# Swaps in a minibinder against a lipocalin-like protein

The target is the lipocalin-like domain-containing protein of a Marinimicrobia bacterium.

Target sequence: MRRILILSFALFLFSCEDEKEKTSDSNLVGTWNLSNMGEYENAANCSGAIDNTGWAFAQAFGMTGSLDFKTDGSGTISVTVLGMSESGQFSWSEGKNEFCVEGECIPFKVEGNTLSYDDKQDAYCEDNDGNETSQTSESSCNNAGNIWYDASCTVSEYTKQ

Starting binder sequence: MSQRERFQIDGAEWKAEDPEIARLYNQVMDAFAAENPDKEYAMRTFNRFIKFAVERYKEREAQ

The two are predicted to dock like this:
Amino acid sequence: MRRILILSFALFLFSCEDEKEKTSDSNLVGTWNLSNMGEYENAANCSGAIDNTGWAFAQAFGMTGSLDFKTDGSGTISVTVLGMSESGQFSWSEGKNEFCVEGECIPFKVEGNTLSYDDKQDAYCEDNDGNETSQTSESSCNNAGNIWYDASCTVSEYTKQ
Amino acid sequence: MSQRERFQIDGAEWKAEDPEIARLYNQVMDAFAAENPDKEYAMRTFNRFIKFAVERYKEREAQ
């Protein structure tokens, strides 16, 4: 139905933090390339069939992404769409399967050469400029001439380079 | 033929046949082609276009 949350989450990844004390030779170290994104059938539990129709459309417009895990416990997430690149910094710790941005940590799973994580979003109302509004119901959102997005859970999958 | 390649072909036809797809696509192009693009706005217009395109694609597939 709706969704495609890839680019919105990238908007808030640009904080720089100095993580200088850590060294790692973890199997996470290196570059992972975005290889699939999808919306779960069951948004509340992030489960069920995955609908990747939006990913196919984004790829047609040249969308690429990467995660780069560095030995010092820092990392970079990068996204490119239509020749415009955005990047952000994250931190991670050996022995923990999570990466952290601005004090918020997202767990991920690693299975072989695939890294994946889920991103749940509550339902929200968005104006015609793409800003979240104060309407908290679909009817009030639509009456204001805005766009309602139902709650969703999006999976991102990366393949090690 | 991959799903991505299939969408590129169908997407061009959709823009020709769907004025709202064409309008949203043009908003994306204008936002990304600006002399000093507002990256947040550009990414939001892209997300909006993708959402709309997916909805129209699924409507056509259901018929």

Nothing here is measured in a lab: every structure and every outcome is a computed prediction.

## I50K

Is the binder swap I50K expected to enhance or reduce affinity?

Result: Expected to do neither. In binder helix 3, I50 lies against target G54 and F57. Lysine keeps both contacts, probably because its hydrocarbon stem can stand in for isoleucine. The template, meaning the best design so far, remains the starting binder.

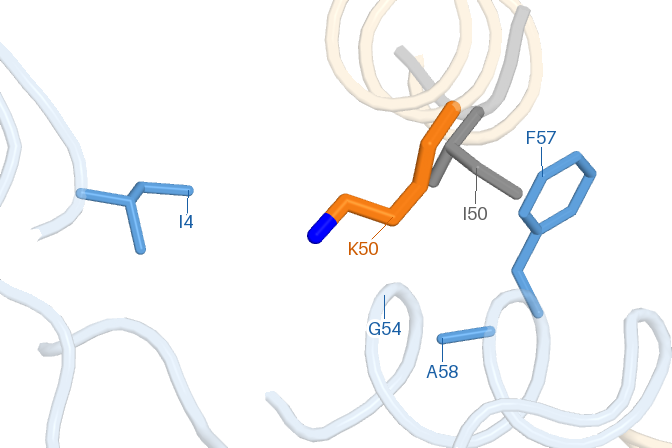
I50K beside target G54, F57 and A58, with the old side chain gray, the new one orange and target residues blue. Throughout, dashed lines are the polar contacts of just the one model drawn; the text follows the consensus of the predictions, so the two can differ.

## K51R

What's the likely effect of K51R?

Result: Likely no real change. Arginine keeps the helix 3 lysine's contact with target Y149, reaches target I6 and hydrogen-bonds to target Y124. Binder R4, W14 and M29 lose contacts, which may cancel the benefit. The template keeps K51.

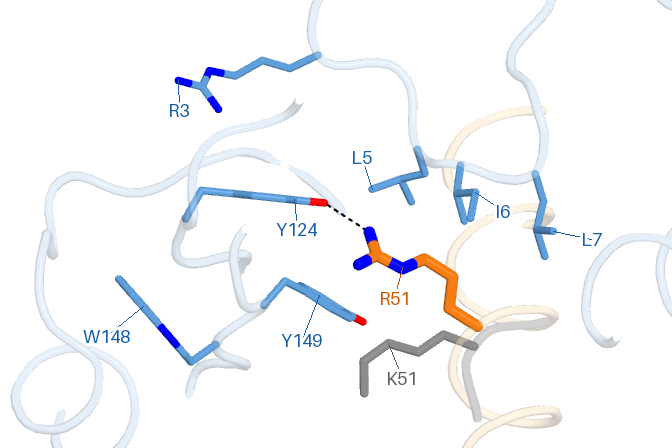
K51R with target I6, Y124 and Y149.

## K58H

Give a verdict on K58H: is predicted binding tighter, looser or the same?

Result: Tighter, as modelled. In helix 3, a salt bridge to target loop residue D51 becomes a hydrogen bond, and binder E40 gains a contact with target F12. The less flexible histidine may be easier to hold against the aspartate. K58H joins the template.

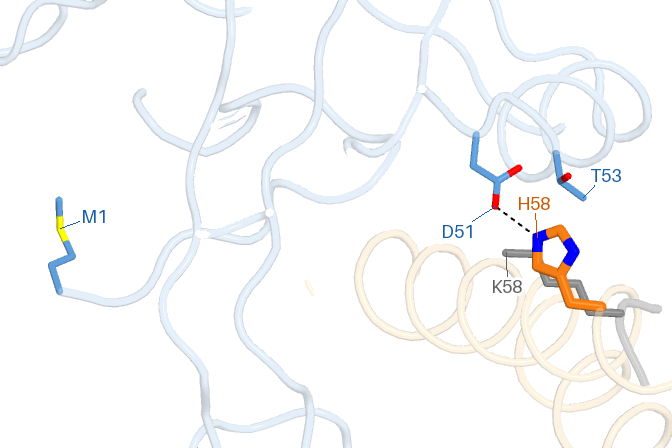
K58H with target D51 and T53.

## R4L+Q8I

Can you tell me whether R4L+Q8I improves or worsens predicted binding?

Result: Neither; it looks neutral. In the template's helix 1, R4 has no stable partner and Q8 only grazes target A60. Both replacements reach target A56 and F57, and the leucine also meets target T53. The contacts don't explain why this extra packing brings no benefit. Neither swap is kept.

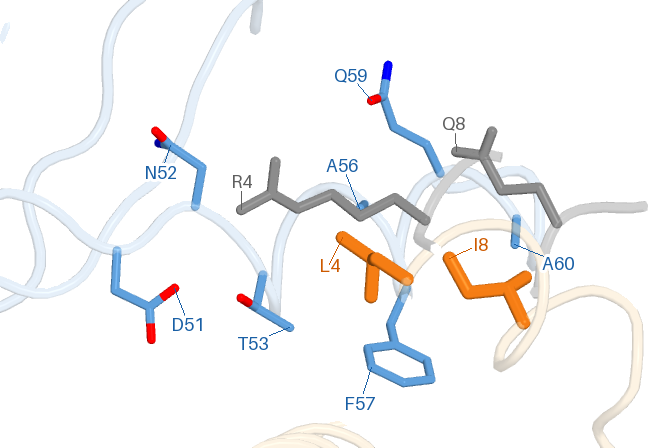
R4L+Q8I with target T53, A56, F57 and A60.

## F49Q

Is the computed effect of F49Q on affinity positive, negative or null?

Result: Strongly negative in the prediction. F49, in binder helix 3, rests against target F61, whereas the glutamine variant cannot be placed reliably on the target. A polar amide is probably a poor substitute for packing between aromatic rings. F49 stays.

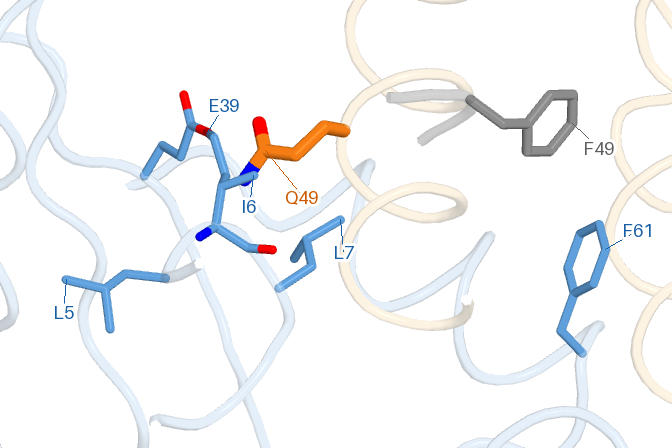
F49Q laid onto the template's pose, near target I6, L7 and F61.

## Y57Q

How would you classify the modelled effect of Y57Q on affinity: enhancing, neutral or detrimental?

Result: Modelled as neutral. Late in binder helix 3, glutamine touches target T53 and F57 just as tyrosine does, though binder E40 loses target F12. The ring appears dispensable here. The template is unchanged.

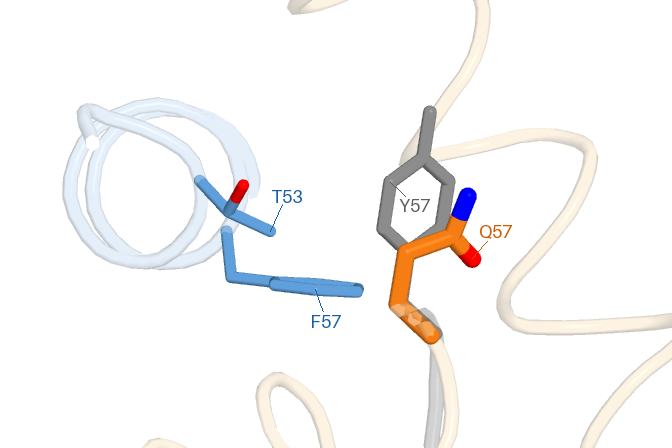
Y57Q with target T53 and F57.

## M43F

Is M43F expected to raise or lower affinity?

Result: Expected to lower it sharply. M43, in binder helix 3, fits against target L11, F12 and V81. With phenylalanine, no dependable arrangement of the complex emerges, suggesting that a rigid ring cannot fit where flexible methionine does. The swap is dropped.

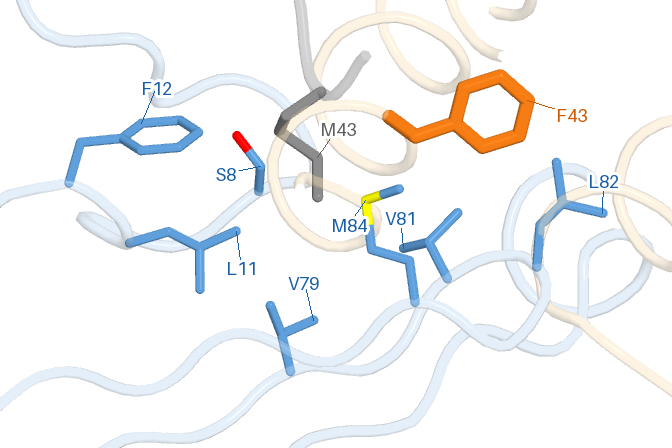
M43F laid onto the template's pose, near target L11, F12, V81 and M84.

## R44P+R48Q

What is R44P+R48Q likely to do?

Result: Likely a large loss in binding. In helix 3, binder R44 hydrogen-bonds to target G130 and N131, while binder R48 forms a salt bridge with target E126 and bonds to the backbone of target D127 and N128. The variant's placement is uncertain. Proline may distort the helix and glutamine cannot form the salt bridge, but their effects can't be separated. Both arginines stay.

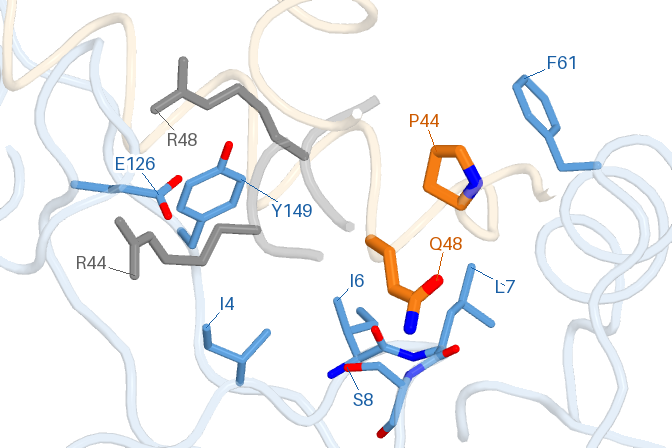
R44P+R48Q laid onto the template's pose, near target I4, E126 and Y149.

## V54Y

What's the verdict on V54Y: tighter, looser or unchanged predicted binding?

Result: Predicted to be much looser. V54, in binder helix 3, sits against T53 and F57 of the target helix. The tyrosine variant finds no convincing fit, plausibly because the space is too small for its ring. The template keeps V54.

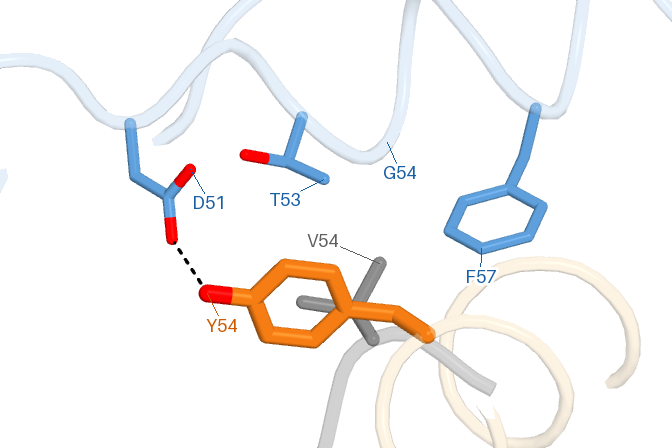
V54Y with target D51, T53, G54 and F57.

## G11T

Does G11T improve or worsen modelled binding to the target?

Result: It greatly improves modelled binding. G11, in binder helix 1, has no lasting contact, while threonine reaches target A60 and F61. The binder shifts: its F7, I9 and M43 gain contacts, and its M29, E40 and V54 lose some. Threonine may fill a gap that glycine leaves empty. This variant becomes the template.

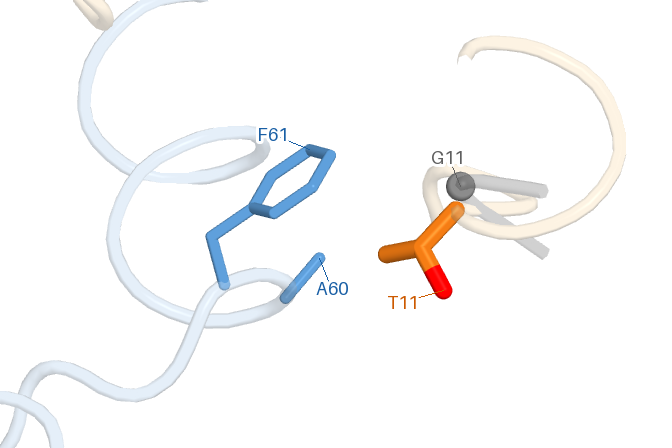
G11T with target A60 and F61, the old binder laid onto the new pose.

## Y25H+R48L

Is the predicted effect of Y25H+R48L on affinity positive, negative or null?

Result: Negative, as computed. In helix 2, histidine retains the tyrosine's contact with target F61. In helix 3, leucine still touches target I147 but gives up the salt bridge to target E126 and the backbone bond to target D127. Those losses may matter, although the binder also shifts and neither swap is tested alone. Neither is kept.

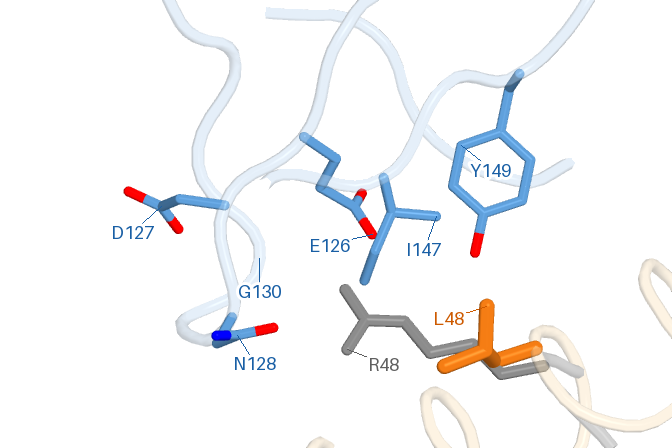
R48L with target E126, D127, N128 and I147.

## F49V

Would you class F49V as enhancing, neutral or detrimental to predicted affinity?

Result: Predicted to be highly detrimental. Valine still touches target F61, but binder F7 loses target T53, and binder M43 loses target M84 and S85. Together with F49Q, this suggests that the position needs a large nonpolar side chain. F49 is retained.

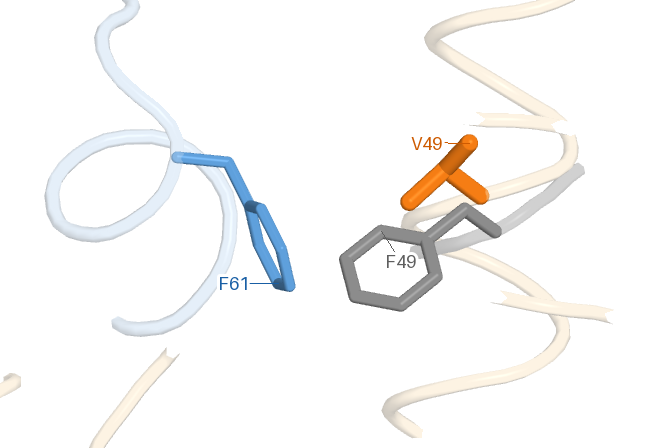
F49V with target F61.

## Y25T

Should we expect Y25T to enhance or reduce affinity?

Result: Expected to reduce it. Binder Y25 reaches from helix 2 to target F61, and threonine seems too short to do so. The binder shifts, rearranging the hydrogen bonds of its R44 and adding a salt bridge from its K39 to target E86. The template keeps Y25.

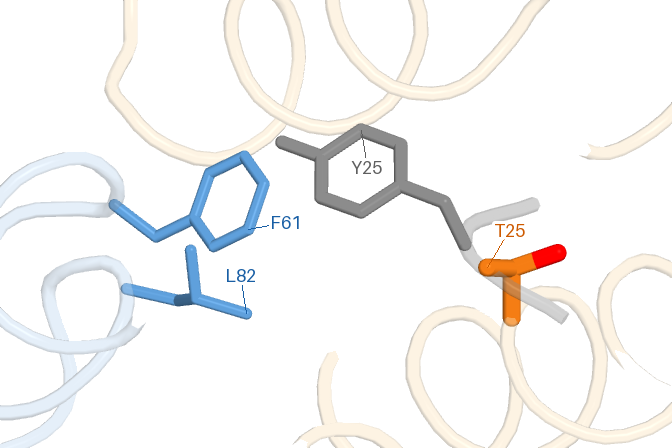
Y25T with target F61 and L82.

## Q3V

What's the likely effect of Q3V?

Result: Likely a large drop in binding. Early in helix 1, Q3 has no regular partner. Valine picks up target A56, but the binder shifts, and its F7 and M43 lose contacts. Valine's modest helix propensity or the altered seating may be responsible. The swap is discarded.

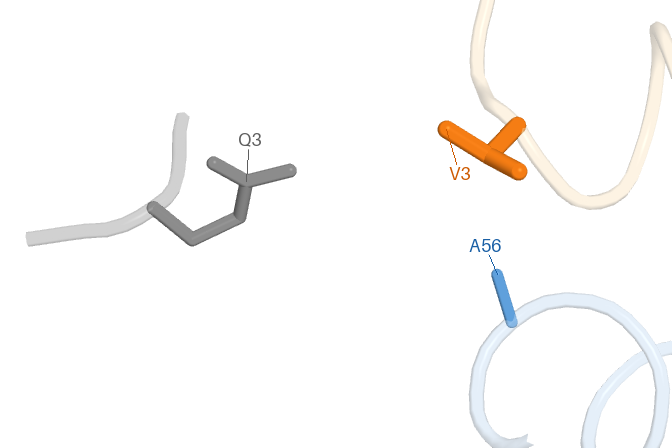
Q3V with target A56, the old binder laid onto the new pose.

## Q3R

Give a verdict on Q3R: is computed binding tighter, looser or the same?

Result: Computed to be about the same. Like glutamine, arginine makes no consistent target contact, and the only addition is between binder I50 and target I6. A long, polar, helix-friendly side chain seems tolerated where valine is not. Q3 stays.

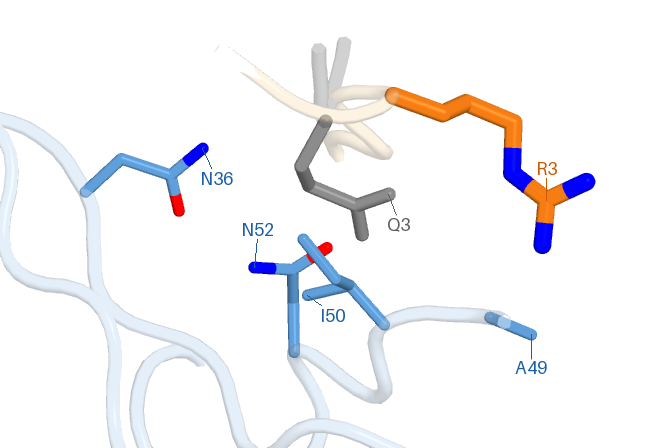
Q3R with target N36, A49, I50 and N52.

## F7W+R44L

Can you tell me whether F7W+R44L helps or hurts predicted binding?

Result: It hurts predicted binding badly. Binder F7, in helix 1, lies on target T53 and A56, and binder R44 bonds to the backbone of target N128 and D129. The variant sits in a different pose, with neither new side chain holding a contact. Tryptophan's bulk, leucine's inability to make those bonds, or both could be the cause. The template stands.

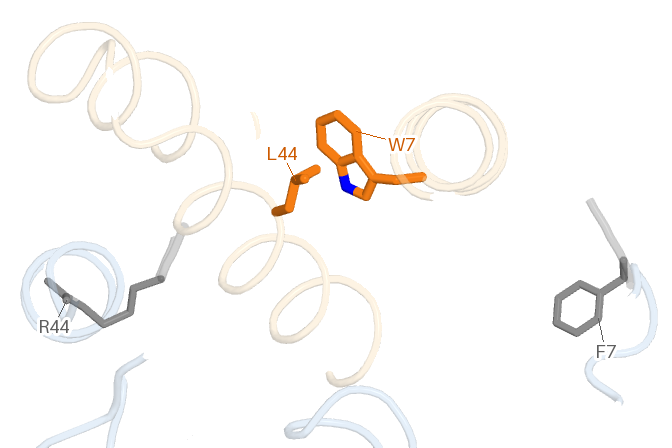
F7W+R44L, the old binder laid onto the new pose, with no target residue close enough to draw.

## W14L+F46L

Is the modelled effect of W14L+F46L on affinity positive, negative or null?

Result: Positive in the prediction. In helix 1, L14 keeps the tryptophan's contact with target F57. In helix 3, L46 keeps target F61 and V81 but lets go of target A58 and M63. As the binder shifts, its Q3 and F7 gain contacts on the target helix and its I9 loses them. Smaller side chains may let it settle better, though neither swap can be credited alone. Both enter the template.

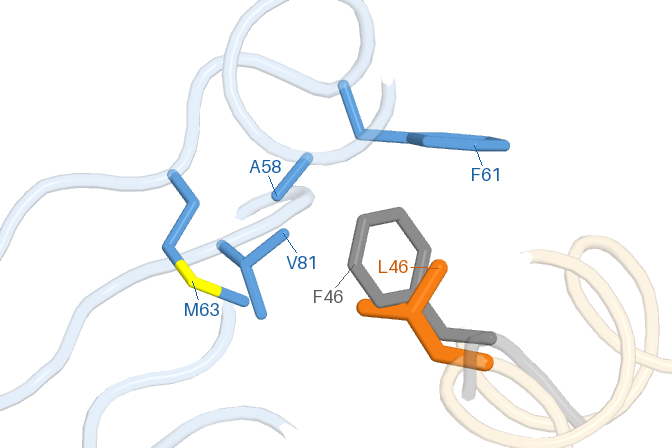
F46L with target A58, F61, M63 and V81.

## P37L

How does P37L rate for computed affinity: enhancing, neutral or detrimental?

Result: Computed to be detrimental. In the loop between binder helices 2 and 3, either residue touches target M84. However, binder A42 loses its own contact with that methionine, and binder Q3 and D10 also lose contacts. Proline's rigidity may help position the helices. P37 stays.

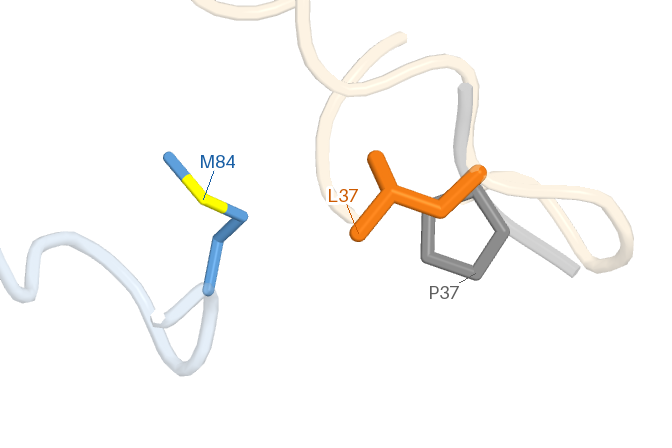
P37L with target M84.

## D10I

Is D10I expected to be affinity-enhancing or affinity-reducing?

Result: Expected to be enhancing. In binder helix 1, both aspartate and isoleucine touch target F57, so no new partner explains the gain. A nonpolar side chain probably suits the aromatic ring better than a charged one. D10I is carried forward.

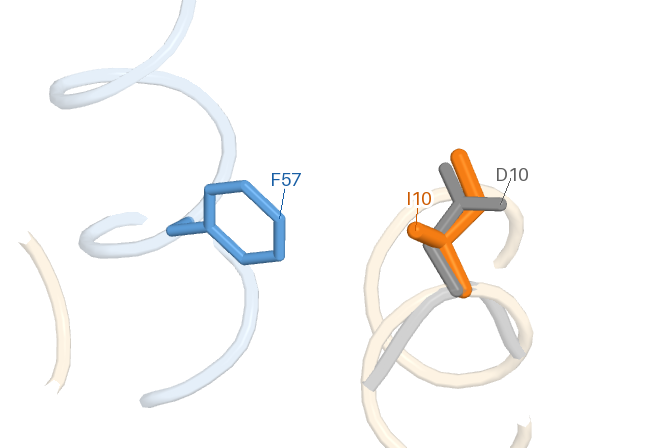
D10I with target F57.

## What does this target want from a binder?

The best design carries D10I+G11T+W14L+F46L+K58H. It is predicted to bind far better than the start, and its interface is modelled with confidence.

Final binder sequence: MSQRERFQIITAELKAEDPEIARLYNQVMDAFAAENPDKEYAMRTLNRFIKFAVERYHEREAQ

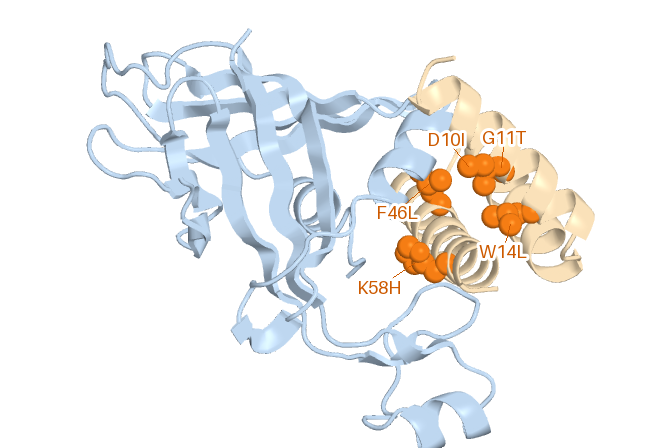
The final complex, with the target pale blue, the binder pale orange and side chains that differ from the start as orange spheres.

The predictions favor well-fitted, largely nonpolar cover for the target helix bearing F57 and F61. On the binder, that means isoleucine over aspartate at 10, threonine over glycine at 11, aromatic rings at 25 and 49, and a compact valine at 54. Leucines at 14 and 46 are favored as a pair. Binder F32 and a flexible M43 cover the target's V81 region, and proline is preferred at binder position 37.

The favored polar contacts run from binder H58 to target D51, and from binder R44 and R48 to the target stretch from E126 to G130, although the evidence for both arginines comes only from paired swaps. Binder positions 4, 8, 50, 51 and 57 tolerate the swaps tried.

The predictions argue against rings at binder positions 43 and 54, smaller side chains at 25 and 49, valine at 3 and leucine at 37. They reward a side chain's size and chemistry suiting its site more consistently than they reward added contacts.